# Mutating a minibinder against the acetolactate synthase small subunit

The target is the acetolactate synthase small subunit from Actinomycetota, or possibly one domain of it.

Target sequence: MTTNRRQHTLEVLVENEPGVLARVAGLFSRRAFNIETLNVGPTEDSSISKMIIGVAVEGHSLEQVIAQLDKLVSVISIKDVTAQAKEVHDTQPDYQN

Starting binder sequence: NPYGGAWPSLDIIKLPNGKYRATLTPNVKVSDLSKVEKKQAKQYAKELFEVVRILFPNPKDVEVDSTEIDEFLKEIEAQ

Computed backbone of the complex, before any changes:
């Protein structure tokens, strides 16, 4: 049976507070979500960091990732930017087969 | 400094062999930072290293390229 594993890209904005990035990382580590890419860096607002997280998940697991992230203190927003990321993010080829 | 705030960045990708590559980049020159910004950048870099350690408790699973960020931090300590 063909699994419905898909690459998703999430944009997560967080406040720059001690331990926030570590908490997001811990969620992915403990939940064994398959991270394909991660970019973490500055925004124009010095109090906010942006995390771009590429994950490969099966079925409806993406909703679980988002729900867990949304519960973290200091998470400002979570967006599924998969369509936008394919135009900009080119670290892994798009496999049609 | 047009970027403000947390300048260091972290990039992690999964390599074809299943191992990961993590690259830490300062994205700004030490000479462009105020005293407060140097302290903030140093702290942010520490947190990025912590993210790598959390994601890859076994260091054999990741290749860390910290060359640029290490030189950046060394320069901050020298000033």

All structures and effects on binding are a model's predictions, not measurements.

## 1. Binder positions 10, 48 and 55

Mutating leucine 10 to glutamate, leucine 48 to asparagine and leucine 55 to alanine may render the binder far less potent than the starting design, which remains the current lead. Originally, Leu10 pairs its backbone with target Val40, Leu10 and Leu48 both pack against that valine, and Leu55 rests on target Ala25 and Ile35. The candidate cannot be placed reliably on the target. Lost hydrophobic packing is a likely cause, although no single mutation can be blamed.

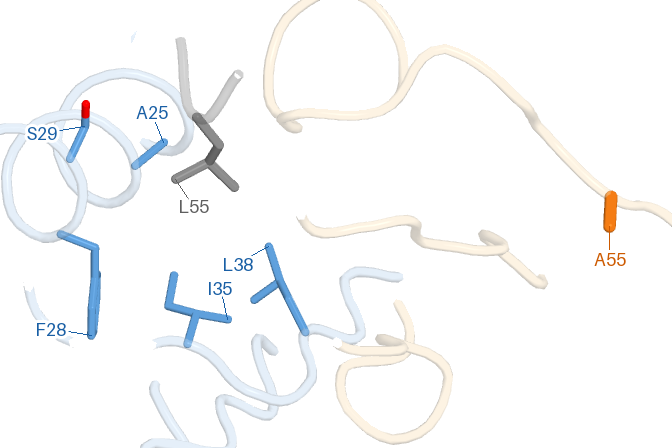
Leucine 55 to alanine, overlaid on the earlier pose, with the old side chain gray, the new one orange and target Ala25, Phe28 and Ile35 blue. In every panel, a dashed line is a polar contact in that particular model; some don't hold up in repeat predictions, and the text doesn't count them.

## 2. Binder position 14

The binder bearing lysine 14 to histidine is predicted to engage the target about as tightly as the current lead, and is not adopted. Histidine keeps this strand position's backbone pairing and packing with target Glu36. It adds a hydrogen bond to the same glutamate, without evident benefit.

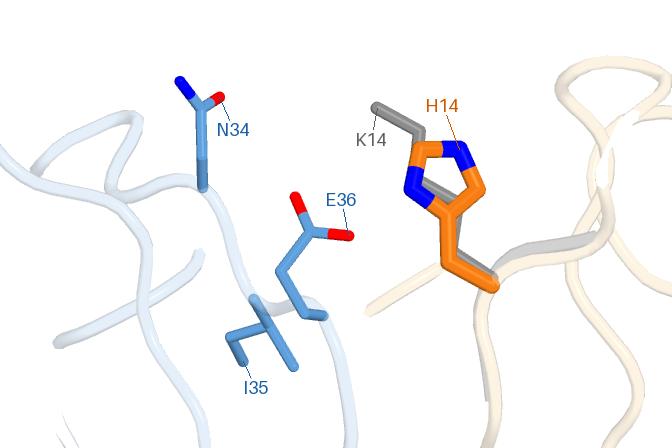
Lysine 14 to histidine, beside target Asn34, Ile35 and Glu36.

## 3. Binder position 9

Serine 9 to asparagine is probably neutral for predicted binding, so serine stays. Ser9, in the first strand, only grazes target Val40 and Gly41, whereas asparagine hydrogen-bonds to target Asn39 and the Val40 backbone. Binder Tyr44 meanwhile loses its packing on target Ser49, which may offset the new bonds.

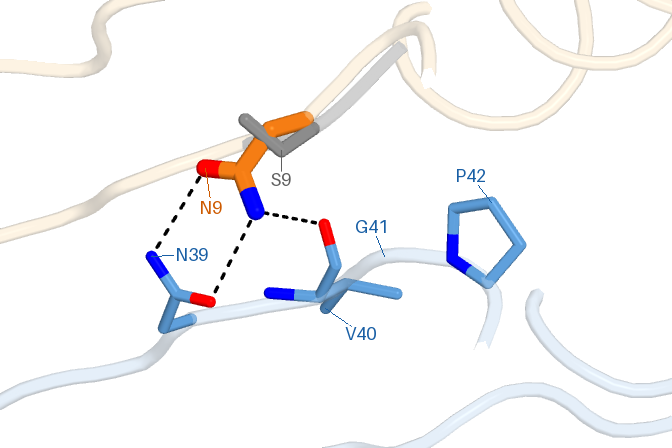
Serine 9 to asparagine, with target Asn39, Val40 and Gly41.

## 4. Binder positions 11, 47 and 55

Combining aspartate 11 to tryptophan, glutamate 47 to aspartate and leucine 55 to aspartate is expected to leave the binder much less able to bind, and the current lead stands. Position 11 trades a hydrogen bond with target Asn39 for packing on Thr37. In the binder's helix, position 47 leaves target Pro18 for Leu21 and the Gly19 backbone, while Asp55 loses the leucine's packing.

The binder shifts, so that its Trp7 and Pro8 pair with target Val40 in place of Leu10. A charge facing target Ala25 and Ile35 could contribute, as could the lost Asn39 bond.

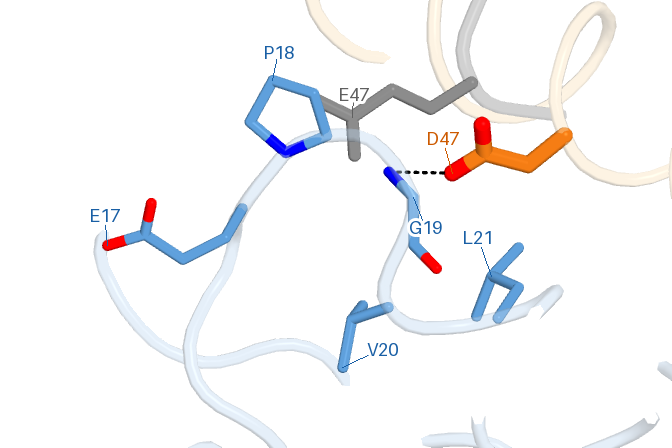
Glutamate 47 to aspartate, near target Pro18, Gly19 and Leu21.

## 5. Binder positions 4, 44 and 47

If glycine 4 to aspartate, tyrosine 44 to phenylalanine and glutamate 47 to threonine are introduced, the binder is modelled as a far looser partner, and none is kept. Loop position 4 loses a faint contact with target Thr43, and position 47 moves from target Pro18 to Leu21. Phe44 packs on target Asn16 and Leu21 but lacks the hydroxyl with which tyrosine bonds to target Ser49. That bond may matter, though its loss is not isolated here.

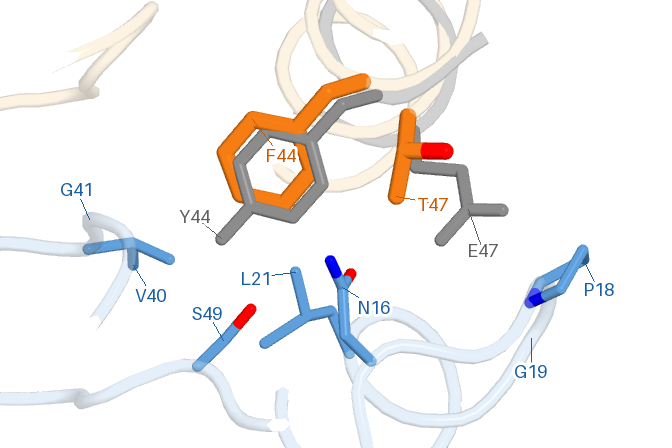
Tyrosine 44 to phenylalanine and glutamate 47 to threonine, with target Asn16, Pro18, Leu21 and Ser49.

## 6. Binder position 3

Tyrosine 3 to tryptophan may leave predicted potency about equal to that of the current lead, which is retained. Tyr3, in the N-terminal loop, brushes target Thr43 and Glu44. Tryptophan instead lies against target Asn39, Val40, Gly41 and Lys50. The contacts do not explain why this broader packing brings no gain.

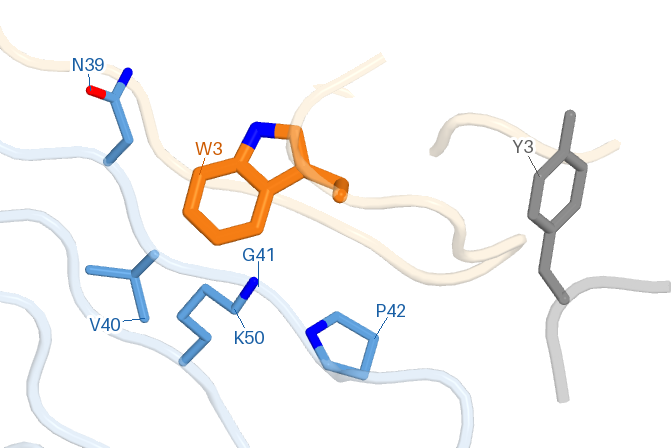
Tyrosine 3 to tryptophan, with the old binder overlaid on the new pose, near target Asn39, Val40, Gly41 and Lys50.

## 7. Binder positions 9, 11 and 55

The binder bearing serine 9 to methionine, aspartate 11 to tyrosine and leucine 55 to glutamate is computed to engage the target less tightly, and is set aside. Met9 packs on target Asn39, to which Asp11 formerly bonded, and Tyr11 meets target Thr37. Glu55 only skims the patch that leucine covered. The pose shifts, breaking the backbone pairing of Leu10 and Ile12 with target Val40 and Leu38. As in candidate 4, an aromatic at 11 accompanies an acid at 55, so their effects cannot be separated.

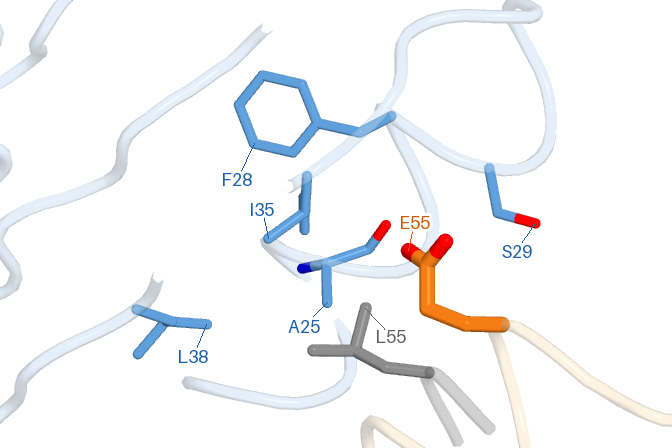
Leucine 55 to glutamate, with target Ala25, Ser29 and Ile35.

## 8. Binder positions 6, 9 and 44

Alanine 6 to proline, serine 9 to threonine and tyrosine 44 to leucine together give a much poorer predicted binder, and the current lead holds. Pro6 and Thr9 make only glancing contacts. Leu44 scarcely reaches target Leu21 and loses both the packing and the hydrogen bond at target Ser49. With candidate 5, this suggests that the site suits tyrosine's reach and hydroxyl, although both candidates carry other mutations.

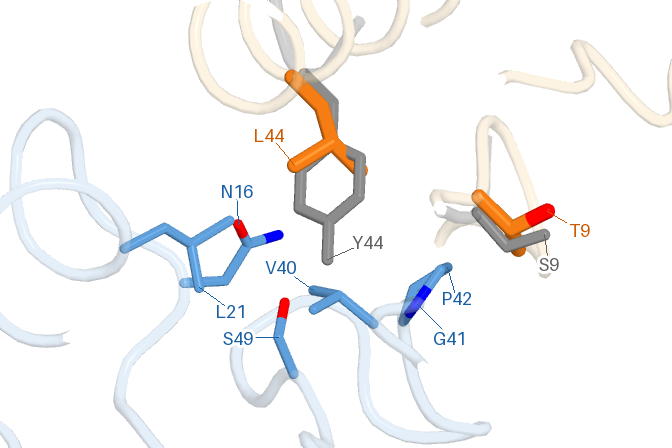
Tyrosine 44 to leucine and serine 9 to threonine, with target Leu21, Val40, Gly41 and Ser49.

## 9. Binder position 14

The lysine 14 to phenylalanine variant is expected to be about as able to bind as the current lead, and lysine stays. Phenylalanine gives up packing on target Glu36 but preserves the backbone hydrogen bond. Since lysine, histidine and phenylalanine fare alike, this position appears to act mainly through its backbone.

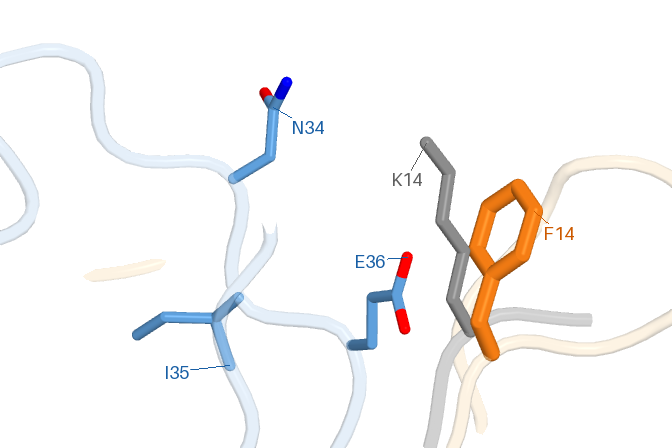
Lysine 14 to phenylalanine, beside target Asn34, Ile35 and Glu36.

## 10. Binder positions 11, 12 and 48

With aspartate 11 to glutamate, isoleucine 12 to glutamate and leucine 48 to isoleucine, the target is predicted to find the binder a looser partner, and the candidate is dropped. Glu11 loses the bond to target Asn39, and position 48 packs on target Leu38 instead of Val40. The binder's strand slips by two residues: position 12 pairs with target Glu36 rather than Leu38, which now pairs with binder Leu10. The slip may spare Glu12 from burying its charge against Leu38.

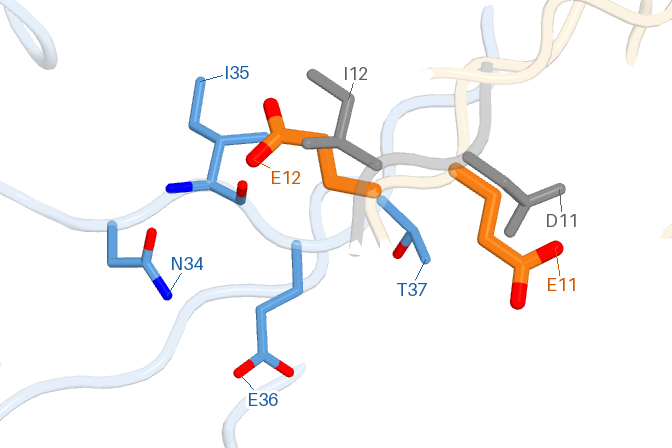
Isoleucine 12 to glutamate and aspartate 11 to glutamate, with the old binder overlaid on the new pose, near target Glu36 and Thr37.

## 11. Binder positions 6, 13 and 47

Alanine 6 to arginine, isoleucine 13 to threonine and glutamate 47 to tyrosine may leave modelled potency essentially unchanged, and are not carried forward. Arg6 just reaches target Pro42, and Thr13, like isoleucine, lightly touches target Glu36 and Thr37. Tyr47 rests on target Pro18 as glutamate does, suggesting that this contact needs no negative charge.

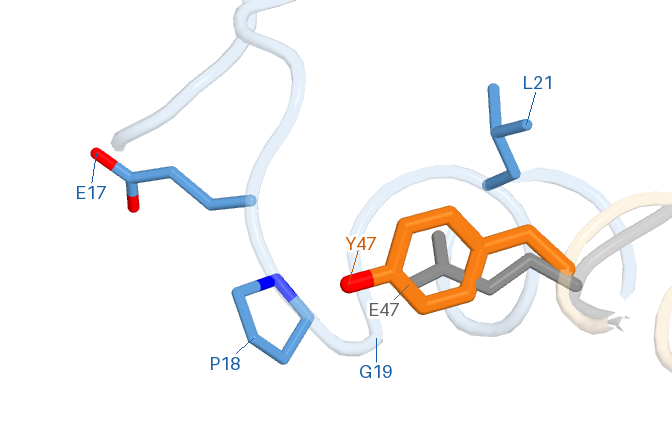
Glutamate 47 to tyrosine, near target Pro18, Gly19 and Leu21.

## 12. Binder position 6

The binder bearing alanine 6 to lysine is predicted to hold the target about as tightly as the current lead, which stays. Neither residue makes a lasting target contact from this loop position, which probably explains the tolerance. Binder Tyr44 loses its packing on target Ser49 at no apparent cost.

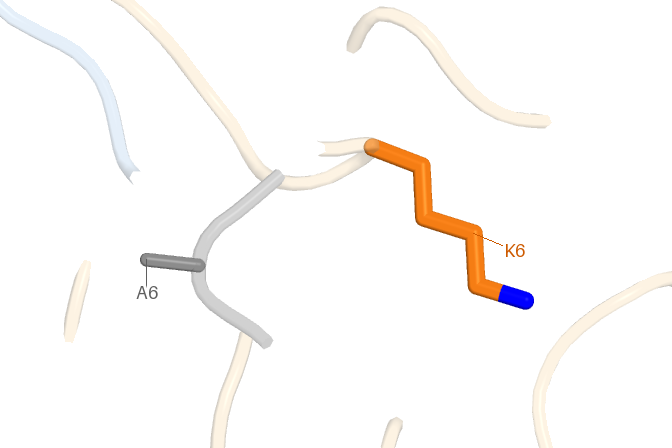
Alanine 6 to lysine, with the old binder overlaid on the new pose and no target residue near enough to draw.

## 13. Binder positions 3, 9 and 12

Tyrosine 3 to phenylalanine, serine 9 to threonine and isoleucine 12 to leucine give a better predicted binder, which becomes the current lead. Phe3 has no stable target contact in this model. Thr9 packs against target Val40, which serine only grazed, and Leu12 keeps isoleucine's backbone pairing and packing with target Leu38. Threonine's extra methyl group plausibly helps, but the three mutations share the credit.

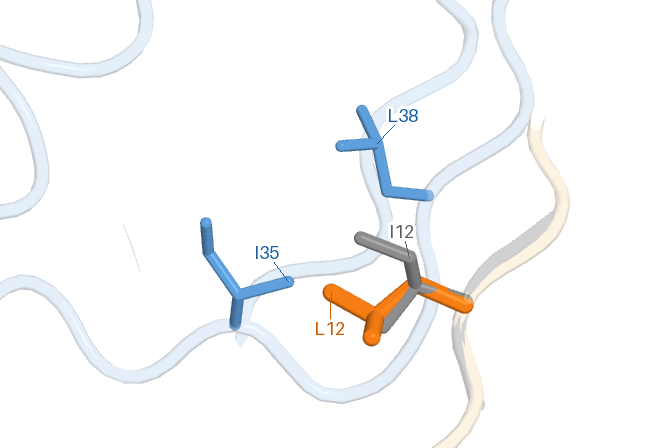
Isoleucine 12 to leucine, with target Ile35 and Leu38.

## 14. Binder position 10

Leucine 10 to lysine is expected to leave the binder far less able to bind, so leucine is kept. Leu10 both pairs with and packs on target Val40, whereas the lysine variant has no dependable modelled pose. This single mutation shows that the side chain matters, probably because a charge is poorly accommodated against the valine.

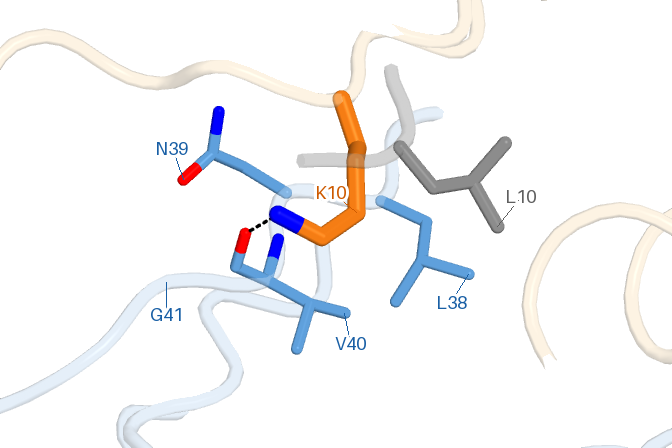
Leucine 10 to lysine, with target Leu38, Asn39 and Val40.

## 15. Binder position 12

If leucine 12 to isoleucine is introduced, the binder is modelled as an essentially unchanged partner, and Leu12 remains. Both hydrophobic residues pair with and pack against target Leu38. This reversion suggests that the gain in candidate 13 comes from position 3, position 9 or both.

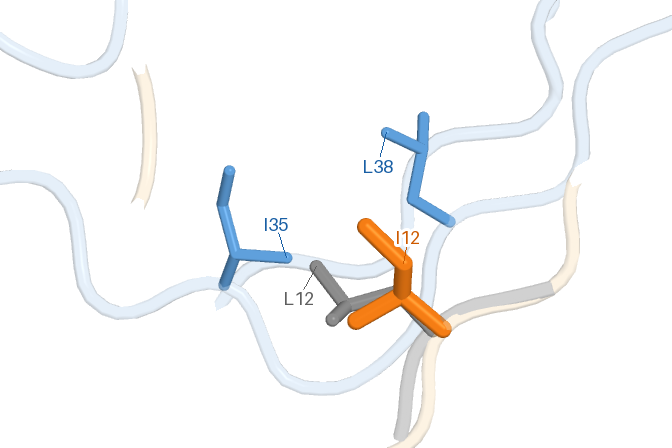
Leucine 12 to isoleucine, with target Ile35 and Leu38.

## 16. Binder position 7

Tryptophan 7 to glycine is predicted to render the binder more potent, and this candidate becomes the current lead. Tryptophan packs on target Pro42, which glycine hardly touches. Elsewhere in the loop, however, binder Gly5 gains a backbone hydrogen bond with Pro42, and the backbone of binder Pro2 bonds to target Lys50. Less bulk or greater flexibility may let the loop settle along the target.

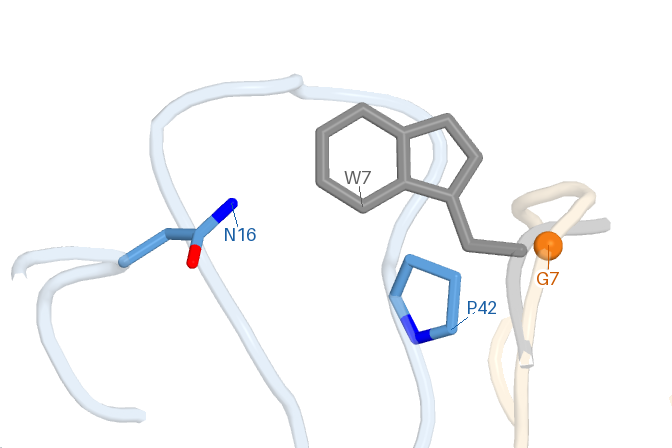
Tryptophan 7 to glycine, near target Asn16 and Pro42.

## 17. Binder positions 8, 10 and 50

The binder bearing proline 8 to tyrosine, leucine 10 to phenylalanine and glutamate 50 to alanine is computed to engage the target far less tightly, and is discarded. Tyr8 touches the target as lightly as proline does, and Ala50 loses a marginal contact with target Ala22. Phe10 keeps its hold on target Val40 and adds Leu38, but binder Ile13, Lys14 and Tyr44 lose packing on target Thr37, Glu36 and Ser49, respectively. The larger ring may crowd the interface, or the loop may depend on proline.

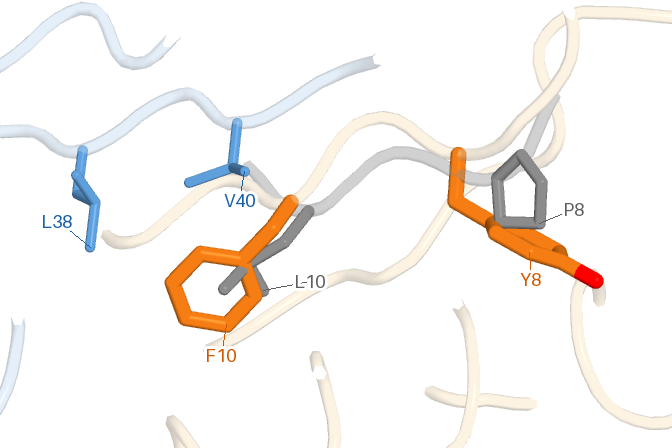
Leucine 10 to phenylalanine and proline 8 to tyrosine, with target Leu38 and Val40.

## 18. Binder position 8

Proline 8 to isoleucine gives a much weaker predicted binder, so proline stays. Both residues only skim target Val40 and Gly41, but the surrounding loop changes. Although binder Ala6 gains packing on target Pro42, Pro2 loses its bond to target Lys50, and Phe3 loses the packing on target Asn39 and Val40 that it has in the current lead. Proline's rigidity probably steers the loop, which could also account for candidate 17.

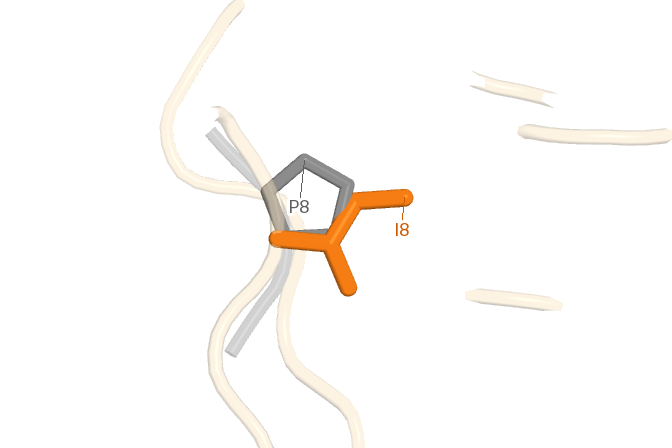
Proline 8 to isoleucine, with no target residue near enough to draw.

## 19. Binder position 7

The glycine 7 to glutamine variant is expected to be far less able to bind, and glycine is retained. Glutamine restores packing on target Pro42, but binder Gly5 loses its backbone bond to that residue. Tryptophan shows the same pattern, suggesting that a sizeable side chain here obstructs the loop's approach.

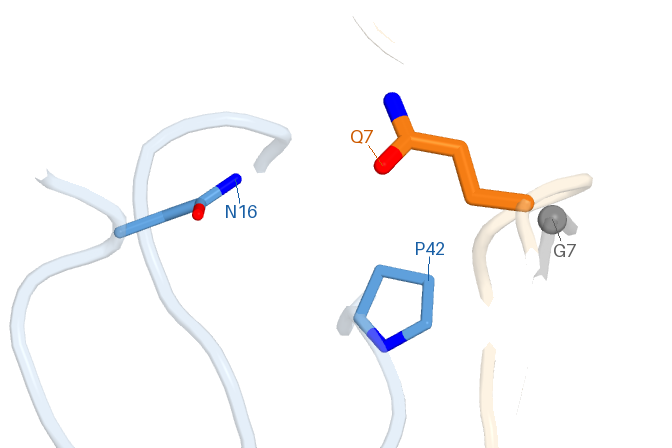
Glycine 7 to glutamine, near target Asn16 and Pro42.

## The final design and the target's preferences

Candidate 16 is the best overall and is predicted to bind far better than the starting design. It carries tyrosine 3 to phenylalanine, tryptophan 7 to glycine, serine 9 to threonine and isoleucine 12 to leucine.

Final binder sequence: NPFGGAGPTLDLIKLPNGKYRATLTPNVKVSDLSKVEKKQAKQYAKELFEVVRILFPNPKDVEVDSTEIDEFLKEIEAQ

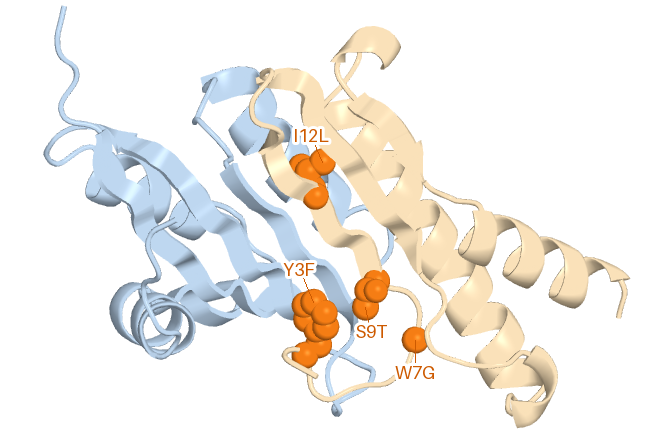
The final complex, with the target pale blue, the binder pale orange and side chains that differ from the start as orange spheres.

The predictions favor a binder strand whose positions 10, 12 and 14 pair with the backbone of target Val40, Leu38 and Glu36. They favor leucine at 10 and leucine or isoleucine at 12, while 14 tolerates varied side chains. Alongside these, Asp11 bonds to target Asn39, and threonine at 9 may help.

On the binder's helix, the favored designs keep Tyr44 bonded to target Ser49, and hydrophobic Leu48, Val51, Ile54 and Leu55 over the surface formed by target Leu21, Ala22, Ala25, Ile35 and Val40. This evidence is less direct, since positions 44, 48 and 55 change only in combinations, and 51 and 54 are untested.

In the binder's N-terminal loop, the models favor glycine at 7 followed by proline at 8. With this pair, Pro2 and Gly5 form backbone hydrogen bonds, and Phe3 lies across target Asn39, Val40, Gly41, Lys50 and Ile52.

The predictions argue most clearly against lysine at binder position 10, a sizeable side chain at 7 and replacing Pro8. More tentatively, they disfavor acids at 10, 12 or 55 and the loss of Asp11 or Tyr44.